The target was a DUF4351 domain-containing protein from Cyanophyceae, possibly a single domain of it.

Target sequence: MNLSPAYVEWRQATLQEGRLEGRLEGRLEGRLEGQVEGQLEGRLQERRLFVENLLRIRFGSLEPELVQIIEPMIELSTDELVPLLWELSQTDLLARFTPHEN

Starting binder sequence: SLEEKMKKLIDKIIGHALEFPQNYDDLYKVLAEVQKGGLSEEQIKEIIEKLEKILEEIEKKIKEEEEKAKENN

In silico complex, binder last:
Amino acid sequence: MNLSPAYVEWRQATLQEGRLEGRLEGRLEGRLEGQVEGQLEGRLQERRLFVENLLRIRFGSLEPELVQIIEPMIELSTDELVPLLWELSQTDLLARFTPHEN
Amino acid sequence: SLEEKMKKLIDKIIGHALEFPQNYDDLYKVLAEVQKGGLSEEQIKEIIEKLEKILEEIEKKIKEEEEKAKENN
Repeated sequence: MNLSPAYVEWRQATLQEGRLEGRLEGRLEGRLEGQVEGQLEGRLQERRLFVENLLRIRFGSLEPELVQIIEPMIELSTDELVPLLWELSQTDLLARFTPHEN
Repeated sequence: SLEEKMKKLIDKIIGHALEFPQNYDDLYKVLAEVQKGGLSEEQIKEIIEKLEKILEEIEKKIKEEEEKAKENN
């Protein structure tokens, strides 16, 4: 029993339409996700730079142990971070954010 | 007190700076003065005036960016 030419043609057009739609949707989603991720990364970099500059003003230089705590600091919300940045001593900042132990 | 007013201004400005990228060189200069310490009451008043101007400029810039976002929508 042979499949009709019309059925075969319909089936192949339907499969190709599904492949094309999947490829287009994947490209659009990947491009949108890349744009959002790039904007978020840029904002995190600007936040990191400001924290770094502020710590330099407060403490003069950035010792490696102080540099290491910048990442956990910027992960805090703004409301949590503000009271810490200007008021805590270097010792207190290191104690709060440095993982204990080597 | 003047020191509490200065602290509140600094906290508010830092909060904006953590959210809004721009040039903060004027802020850094003022904060370096505060960090040196030994400020007289008159020096604290002068710093408060500088911080108020910096805050006003930041809030104006934020408002301008919000106006632009509305126009583009």

All structures and binding outcomes described here were predicted by computation, and none was measured in an assay.

## Round 1: Glu19Asn + Leu27Arg

Swapping in Glu19Asn + Leu27Arg gave a weaker predicted binder than the starting design, which remained the current lead. On the binder's first helix, Asn19 kept glutamate's hydrogen bond to the target's Thr78 but lost the one to Arg43. On the second helix, leucine had rested against the target's Phe50, whereas Arg27 found no stable partner. Binder residues Tyr28 and Gln35 also lost hydrogen bonds, and either swap could have been responsible.

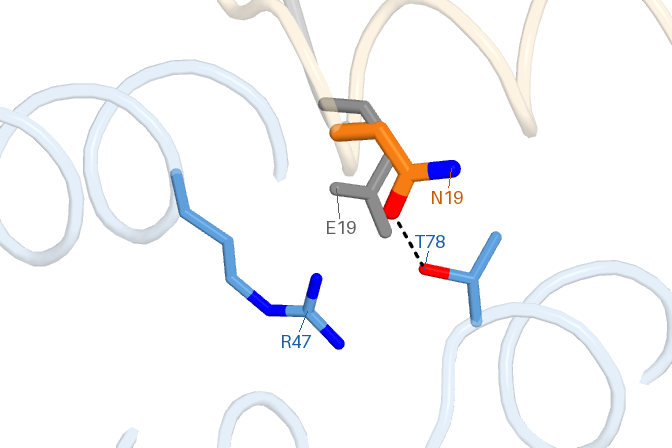
Glu19Asn near Arg47 and Thr78, with the old side chain gray, the new one orange and target residues blue. In every panel, a dashed line is a polar contact in that particular model; a bond that most other predictions lack is treated as absent in the text.

## Round 2: Gly15Leu + Tyr28Val

The verdict on Gly15Leu + Tyr28Val was far worse predicted binding. Leu15 settled against the target's Thr78 and Val82, which glycine had only grazed. Tyr28, however, had covered the target's Phe50, Asn53 and Ile57 and hydrogen-bonded to Asn53, while the short valine reached only Ile57. Losing the ring and its hydroxyl was a plausible cause, although crowding by Leu15 could not be excluded.

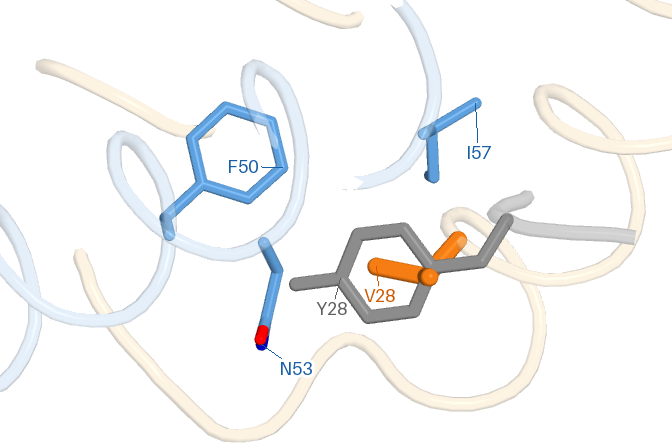
Tyr28Val beside the target's Phe50, Asn53 and Ile57.

## Round 3: Gln35Ala

Under Gln35Ala, the modelled interface became neither stronger nor weaker, and the current lead stood. Glutamine, on the second helix, had lain against the target's Ile57 and Arg58 and hydrogen-bonded to the Arg58 backbone. Alanine merely brushed Ile57 and Trp86, so those interactions appeared dispensable.

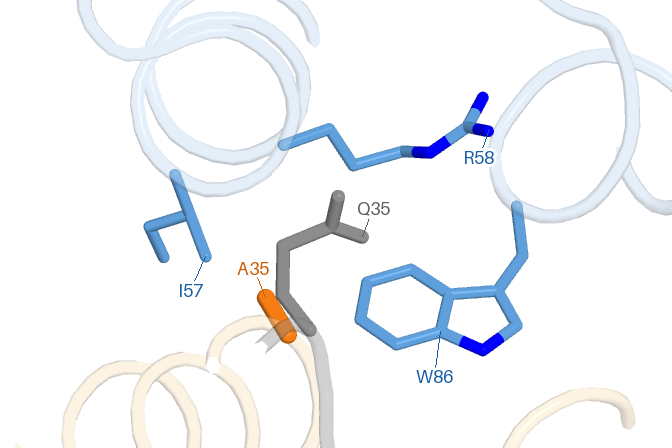
Gln35Ala with the target's Ile57, Arg58 and Trp86.

## Round 4: Ile10Trp + Leu18Phe

With Ile10Trp + Leu18Phe, the binder was expected to bind far less avidly. Trp10 added the target's Leu85 to isoleucine's contact with Trp86. Phe18 reached the target's Val51 and Val82 as well as leucine's partners, but lost the backbone hydrogen bond to Arg47. Meanwhile, the binder's Leu31 and Val34 came away from Trp86, suggesting that the added bulk on the first helix had displaced the second.

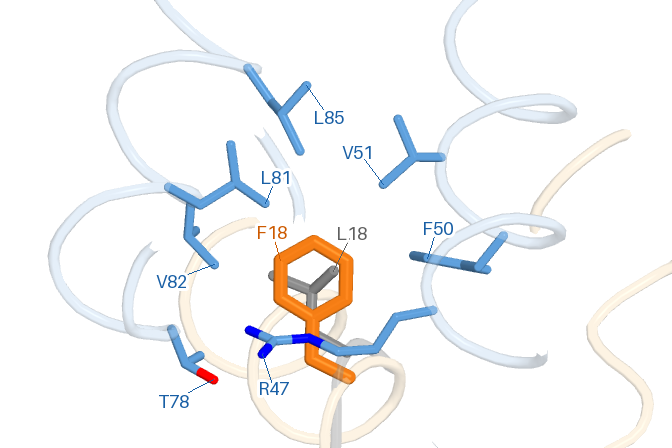
Leu18Phe among the target's Arg47, Phe50, Val51, Thr78, Leu81, Val82 and Leu85.

## Round 5: Glu19Pro + Tyr24Lys

Swapping in Glu19Pro + Tyr24Lys left a far weaker predicted binder, with no reliable placement on the target. Glu19 had hydrogen-bonded to the target's Arg43 and Thr78, while Tyr24, in the loop between the binder's helices, had only skimmed Phe50. Proline lacks a backbone amide hydrogen and may have distorted the first helix, but no new contacts could be read to test that idea.

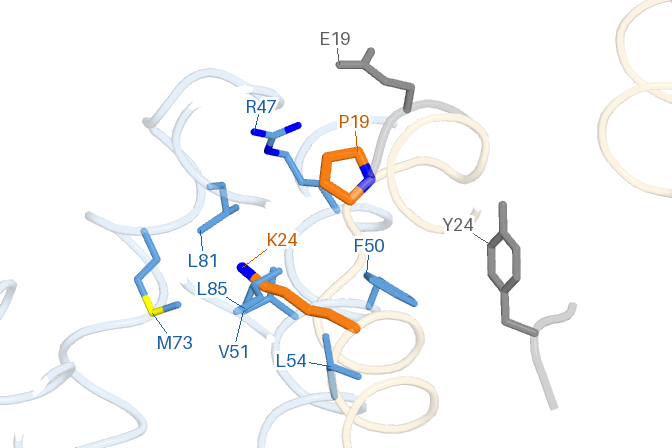
Glu19Pro + Tyr24Lys laid onto the earlier design's pose, with target residues including Arg47, Phe50 and Leu81.

## Round 6: Gln35His

In a word, the prediction for Gln35His was neutral. Histidine reproduced glutamine's contacts with the target's Ile57 and Arg58, including the backbone hydrogen bond, and the binder's Tyr24 moved onto Phe50. Since neither removing nor mimicking glutamine's interactions had mattered, this position seemed permissive. The current lead was unchanged.

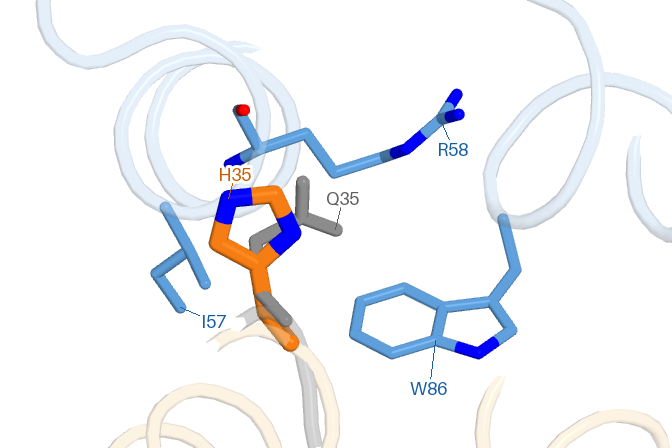
Gln35His with the target's Ile57, Arg58 and Trp86.

## Round 7: Leu18Val + Leu27Trp

Under Leu18Val + Leu27Trp, the computed interface became much weaker. Valine retained most of leucine's contacts but fell short of the target's Leu85, and Trp27, for all its size, still met only Phe50. The binder's Tyr28 and Gln35 lost their hydrogen bonds. An underfilled pocket, valine's poor helix propensity or crowding by tryptophan could each have contributed.

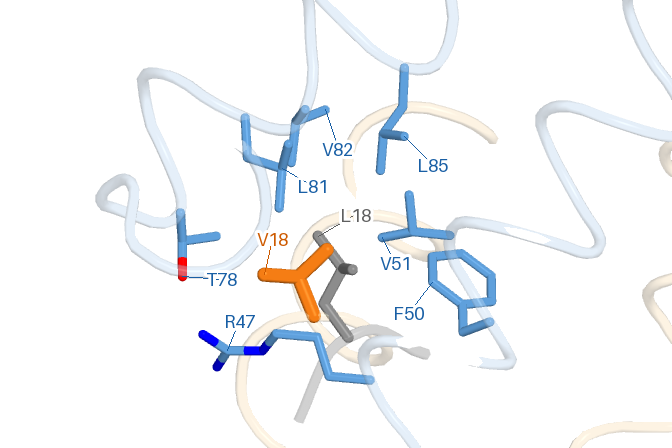
Leu18Val among target residues including Arg47, Phe50, Leu81 and Leu85.

## Round 8: Lys7His

With Lys7His, the binder was predicted to bind much as before, and the swap was not kept. Lysine, early in the first helix, had lain against the target's Glu87, whereas histidine only grazed Trp86. Having a positive charge beside that acid apparently contributed little in this design.

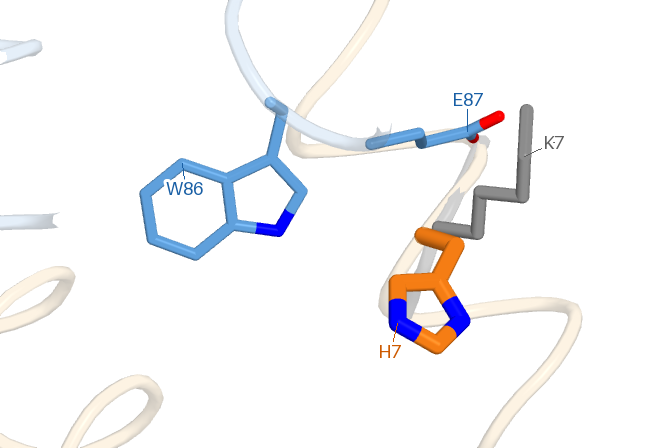
Lys7His near the target's Trp86 and Glu87.

## Round 9: Lys8Glu + Gln22Phe

Swapping in Lys8Glu + Gln22Phe produced a stronger predicted binder, which became the current lead. Neither position 8, on the first helix, nor position 22, in the loop, held a lasting target contact before or after, and the binder's Leu18 even lost touch with the target's Leu85. The contacts did not explain the gain, and neither swap could be credited alone.

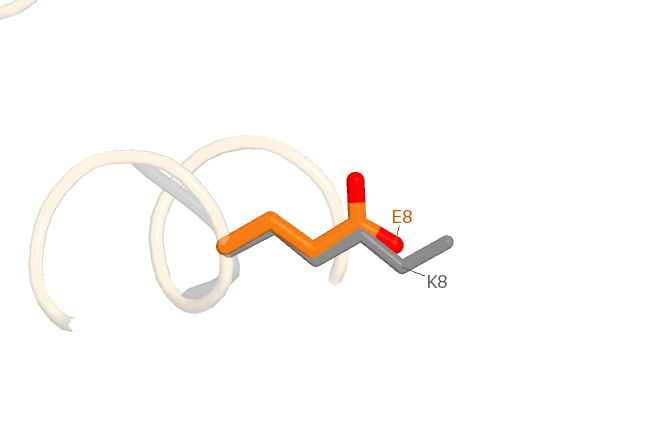
Lys8Glu, with no target residue close enough to be drawn.

## Round 10: Asp11Phe

Summed up in a word, predicted binding with Asp11Phe was better. Aspartate, on the first helix, had touched the target's Val82 while holding its negative charge close to Glu87. Phenylalanine spread across the target's Val82, Pro83, Trp86 and Glu87. In addition, the binder's Ile14 gained Val82 and Leu18 regained Leu85.

The swap probably helped both by removing a repulsion and by covering a largely nonpolar patch. It joined Glu8 and Phe22 in the current lead.

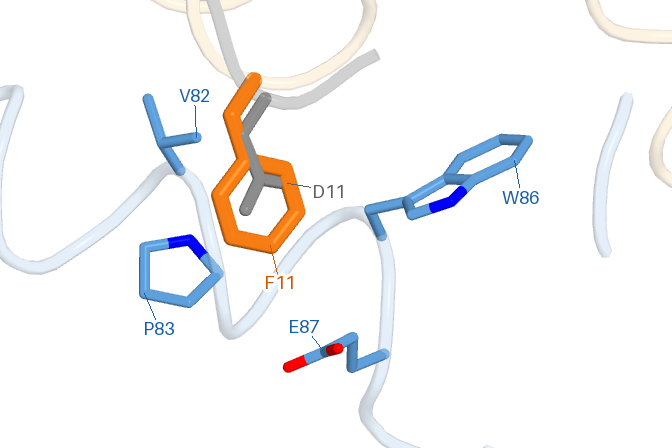
Asp11Phe with the target's Val82, Pro83, Trp86 and Glu87.

## Round 11: Ile10Leu + Ile14Phe

Under Ile10Leu + Ile14Phe, the modelled interface became weaker than that of the current lead. Leu10 still met the target's Trp86, and Phe14 kept isoleucine's partners, Phe50, Leu54, Val82 and Trp86. The binder's Pro21 lost a contact it had been making with the target's Arg43. These small changes explained little, though the isoleucines may simply have fitted the hydrophobic surface more closely.

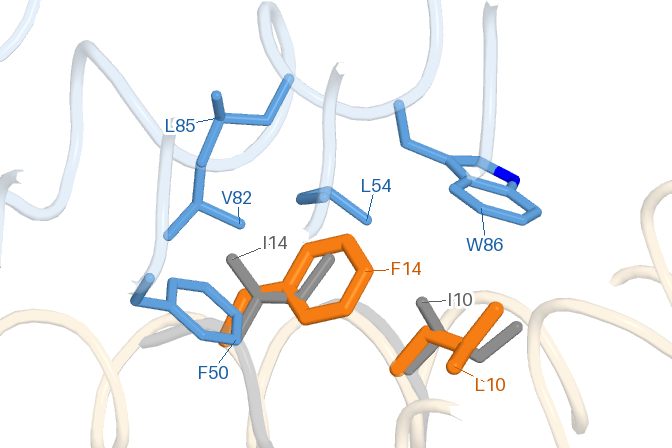
Ile10Leu + Ile14Phe with the target's Phe50, Leu54, Val82, Leu85 and Trp86.

## Round 12: Ala17Tyr

With Ala17Tyr, the binder was expected to hold the target far less tightly. Alanine, on the first helix, had sat against the target's Phe50, and tyrosine gained no further partner. The contacts alone did not account for the drop, but a space suited to a methyl group may have had no room for a ring.

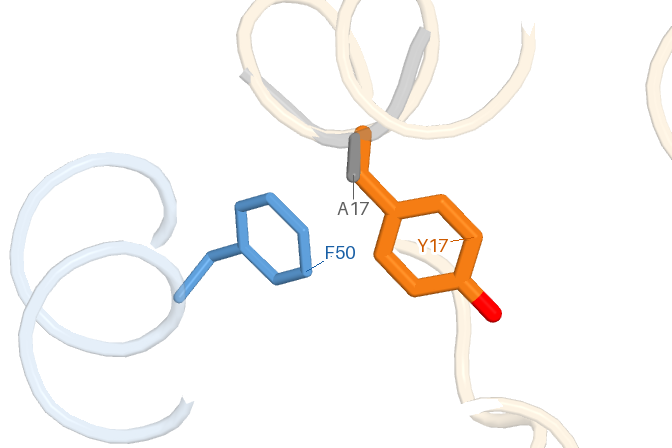
Ala17Tyr against the target's Phe50.

## Round 13: Leu18Asn

Swapping in Leu18Asn made for a far weaker predicted binder. Asparagine preserved the backbone hydrogen bond to the target's Arg47 and formed a new hydrogen bond to Thr78, but gave up leucine's packing against Leu81 and Leu85. The binder's Pro21 and Leu27 also lost contacts. The new bond apparently could not repay the cost of placing a polar amide in a hydrophobic pocket.

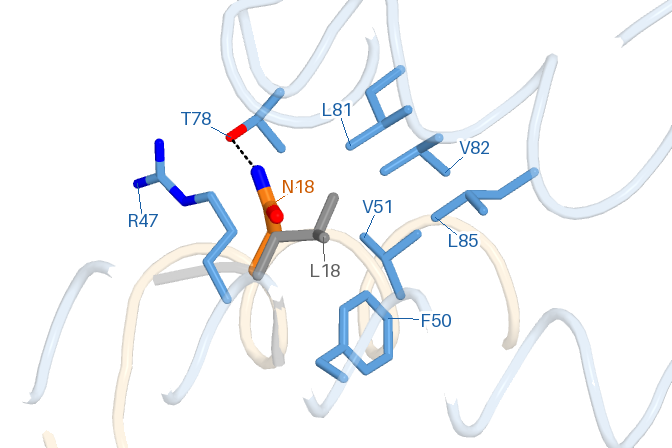
Leu18Asn among target residues including Arg47, Thr78, Leu81 and Leu85.

## Round 14: Gly15Ala

The one-word forecast for Gly15Ala was neutral, and glycine stayed. Like glycine, alanine made only glancing contact with the target's Thr78 and Val82. A methyl group was thus tolerated here, although this did not settle whether the larger leucine had done harm in round 2.

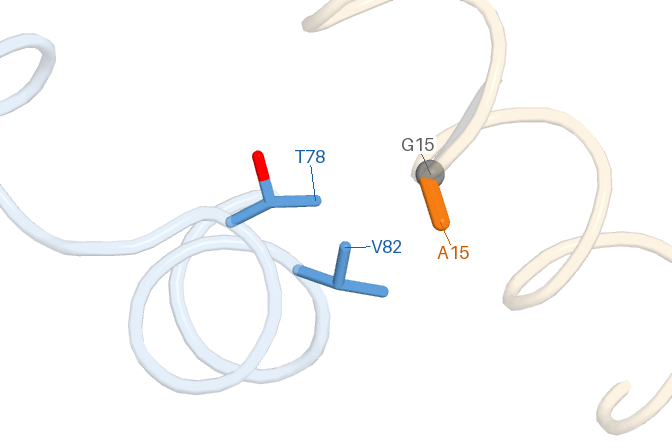
Gly15Ala near the target's Thr78 and Val82.

## Round 15: Tyr24Lys

Under Tyr24Lys, the predicted interface grew neither stronger nor weaker, and the current lead stood. Lysine formed a salt bridge with the target's Glu46 and leaned on Phe50, which tyrosine had scarcely touched, but the binder's Leu27 lost Phe50. These changes may have cancelled out. The result also pointed to proline as the likelier cause of the loss in round 5, though the lead had changed since then.

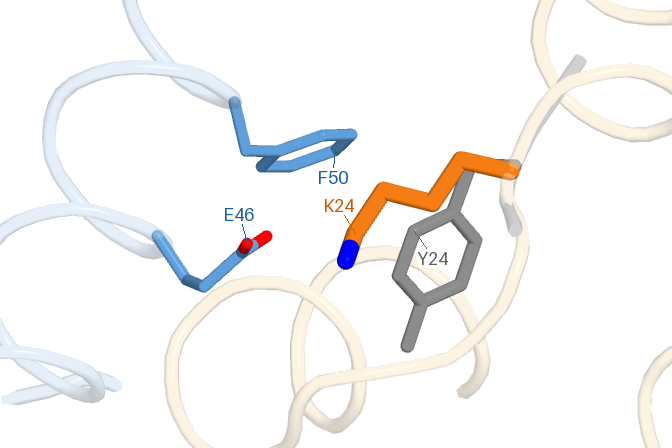
Tyr24Lys with the target's Glu46 and Phe50.

## Round 16: Ala17Met

With Ala17Met, the binder was predicted to bind much less avidly. Methionine, like alanine, contacted only the target's Phe50, and the binder's Pro21 came away from Arg43. A flexible chain had now fared as poorly as a ring, which suggested that size was the difficulty.

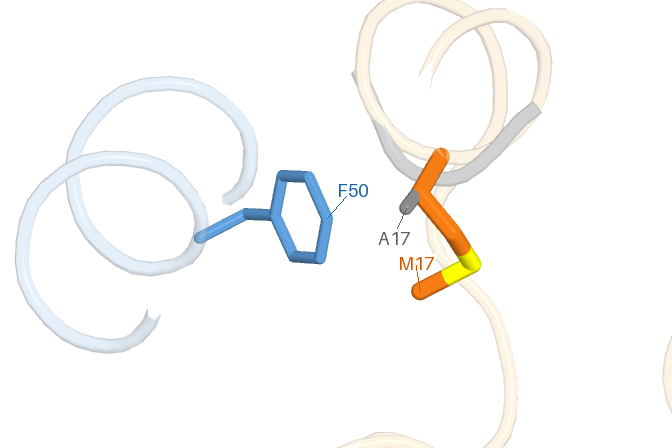
Ala17Met against the target's Phe50.

## Round 17: Ala17Gly + Leu18Met

Swapping in Ala17Gly + Leu18Met yielded a weaker predicted binder. Met18 kept all of leucine's contacts and added the target's Val51, while glycine nearly lost alanine's contact with Phe50. The binder's Glu19 gained a salt bridge with the target's Arg47, and Pro21 lost Arg43. Glycine may have left a gap and loosened the helix, but methionine's flexibility could also have been costly.

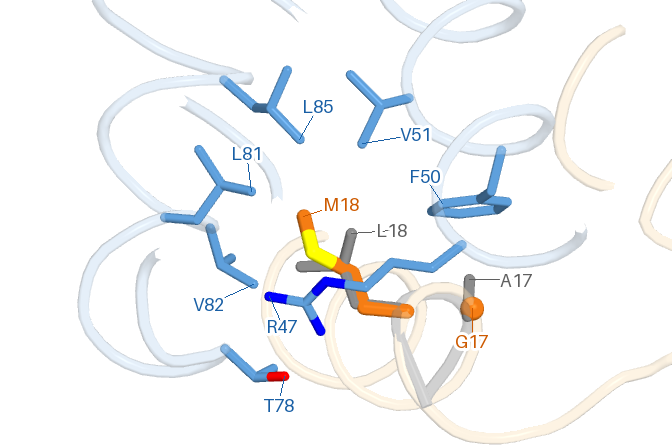
Ala17Gly + Leu18Met with target residues including Arg47, Phe50, Val51 and Leu85.

## Round 18: Ala17Met + Ala32Lys

The prediction for Ala17Met + Ala32Lys came down to much worse binding. On the second helix, Lys32 rested on the target's Ile57, which alanine had barely reached. Met17 again met only Phe50, and the binder's Pro21 and Leu27 lost their contacts with Arg43 and Phe50, respectively. Methionine alone had caused a large drop, and lysine did not rescue it.

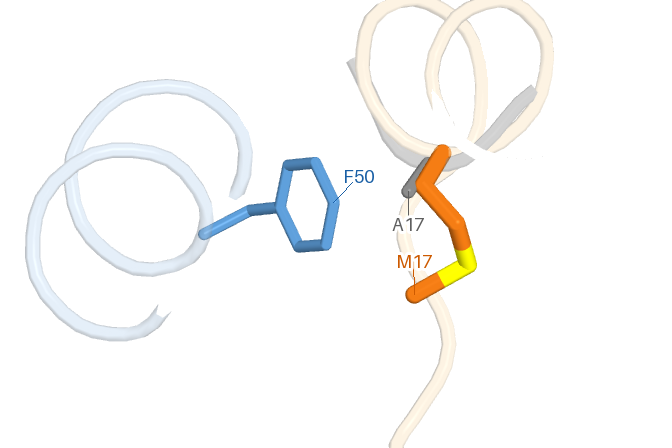
Ala17Met, from the paired swap, beside the target's Phe50.

## Round 19: Ile13Leu

Under Ile13Leu, the computed interface stayed about as strong, and the swap was not kept. Neither side chain at this first-helix position made a persistent target contact, so exchanging one isomer for the other probably disturbed little.

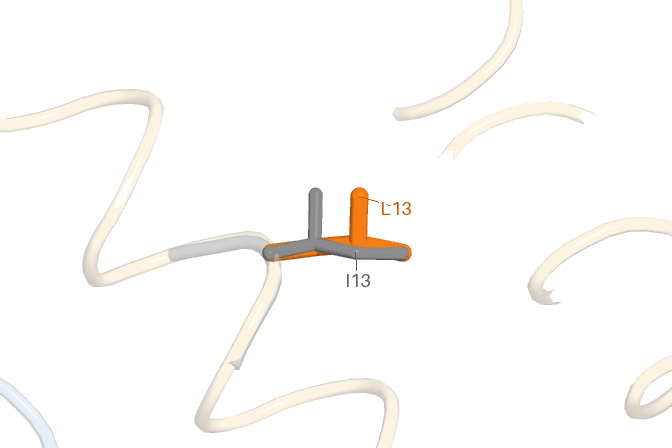
Ile13Leu, with no target residue near enough to be drawn.

## What the predictions favored

The best design was the lead from round 10, carrying Lys8Glu + Asp11Phe + Gln22Phe. Its predicted binding was far better than that of the start, and its interface was modelled with confidence.

Final binder sequence: SLEEKMKELIFKIIGHALEFPFNYDDLYKVLAEVQKGGLSEEQIKEIIEKLEKILEEIEKKIKEEEEKAKENN

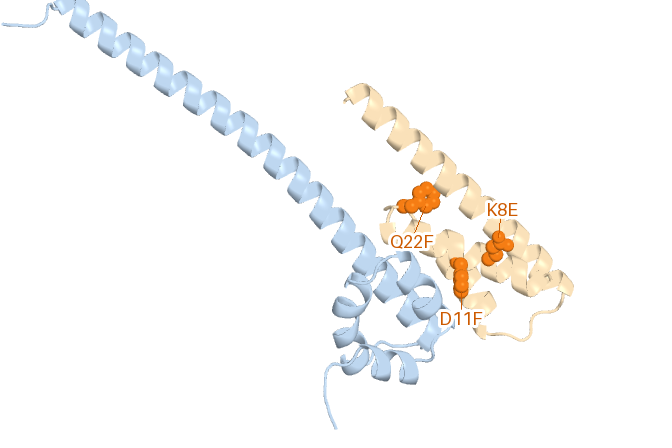
The final complex, with the target pale blue, the binder pale orange and side chains that differ from the start as orange spheres.

The predictions favored close-fitting nonpolar side chains over the target's Phe50, Leu54, Leu81, Val82, Leu85 and Trp86. On the binder's first helix, the clearest preferences were phenylalanine over aspartate at 11, a small alanine at 17 and a hydrophobic leucine at 18. Ile10, Ile14, Glu19, Leu27 and Tyr28 also seemed worth keeping, although they were changed only in paired swaps. Leu31 and Val34, never varied, helped cover the target's Trp86.

Binder positions 7, 13, 15, 24 and 35 tolerated the single swaps tried, while Glu8 and Phe22 helped as a pair for reasons unknown. The predictions argued against an acid at 11 beside the target's Glu87, bulk at 17, a polar group at 18 and probably proline at 19. Extra hydrogen bonds or salt bridges were no substitute for a snug hydrophobic fit.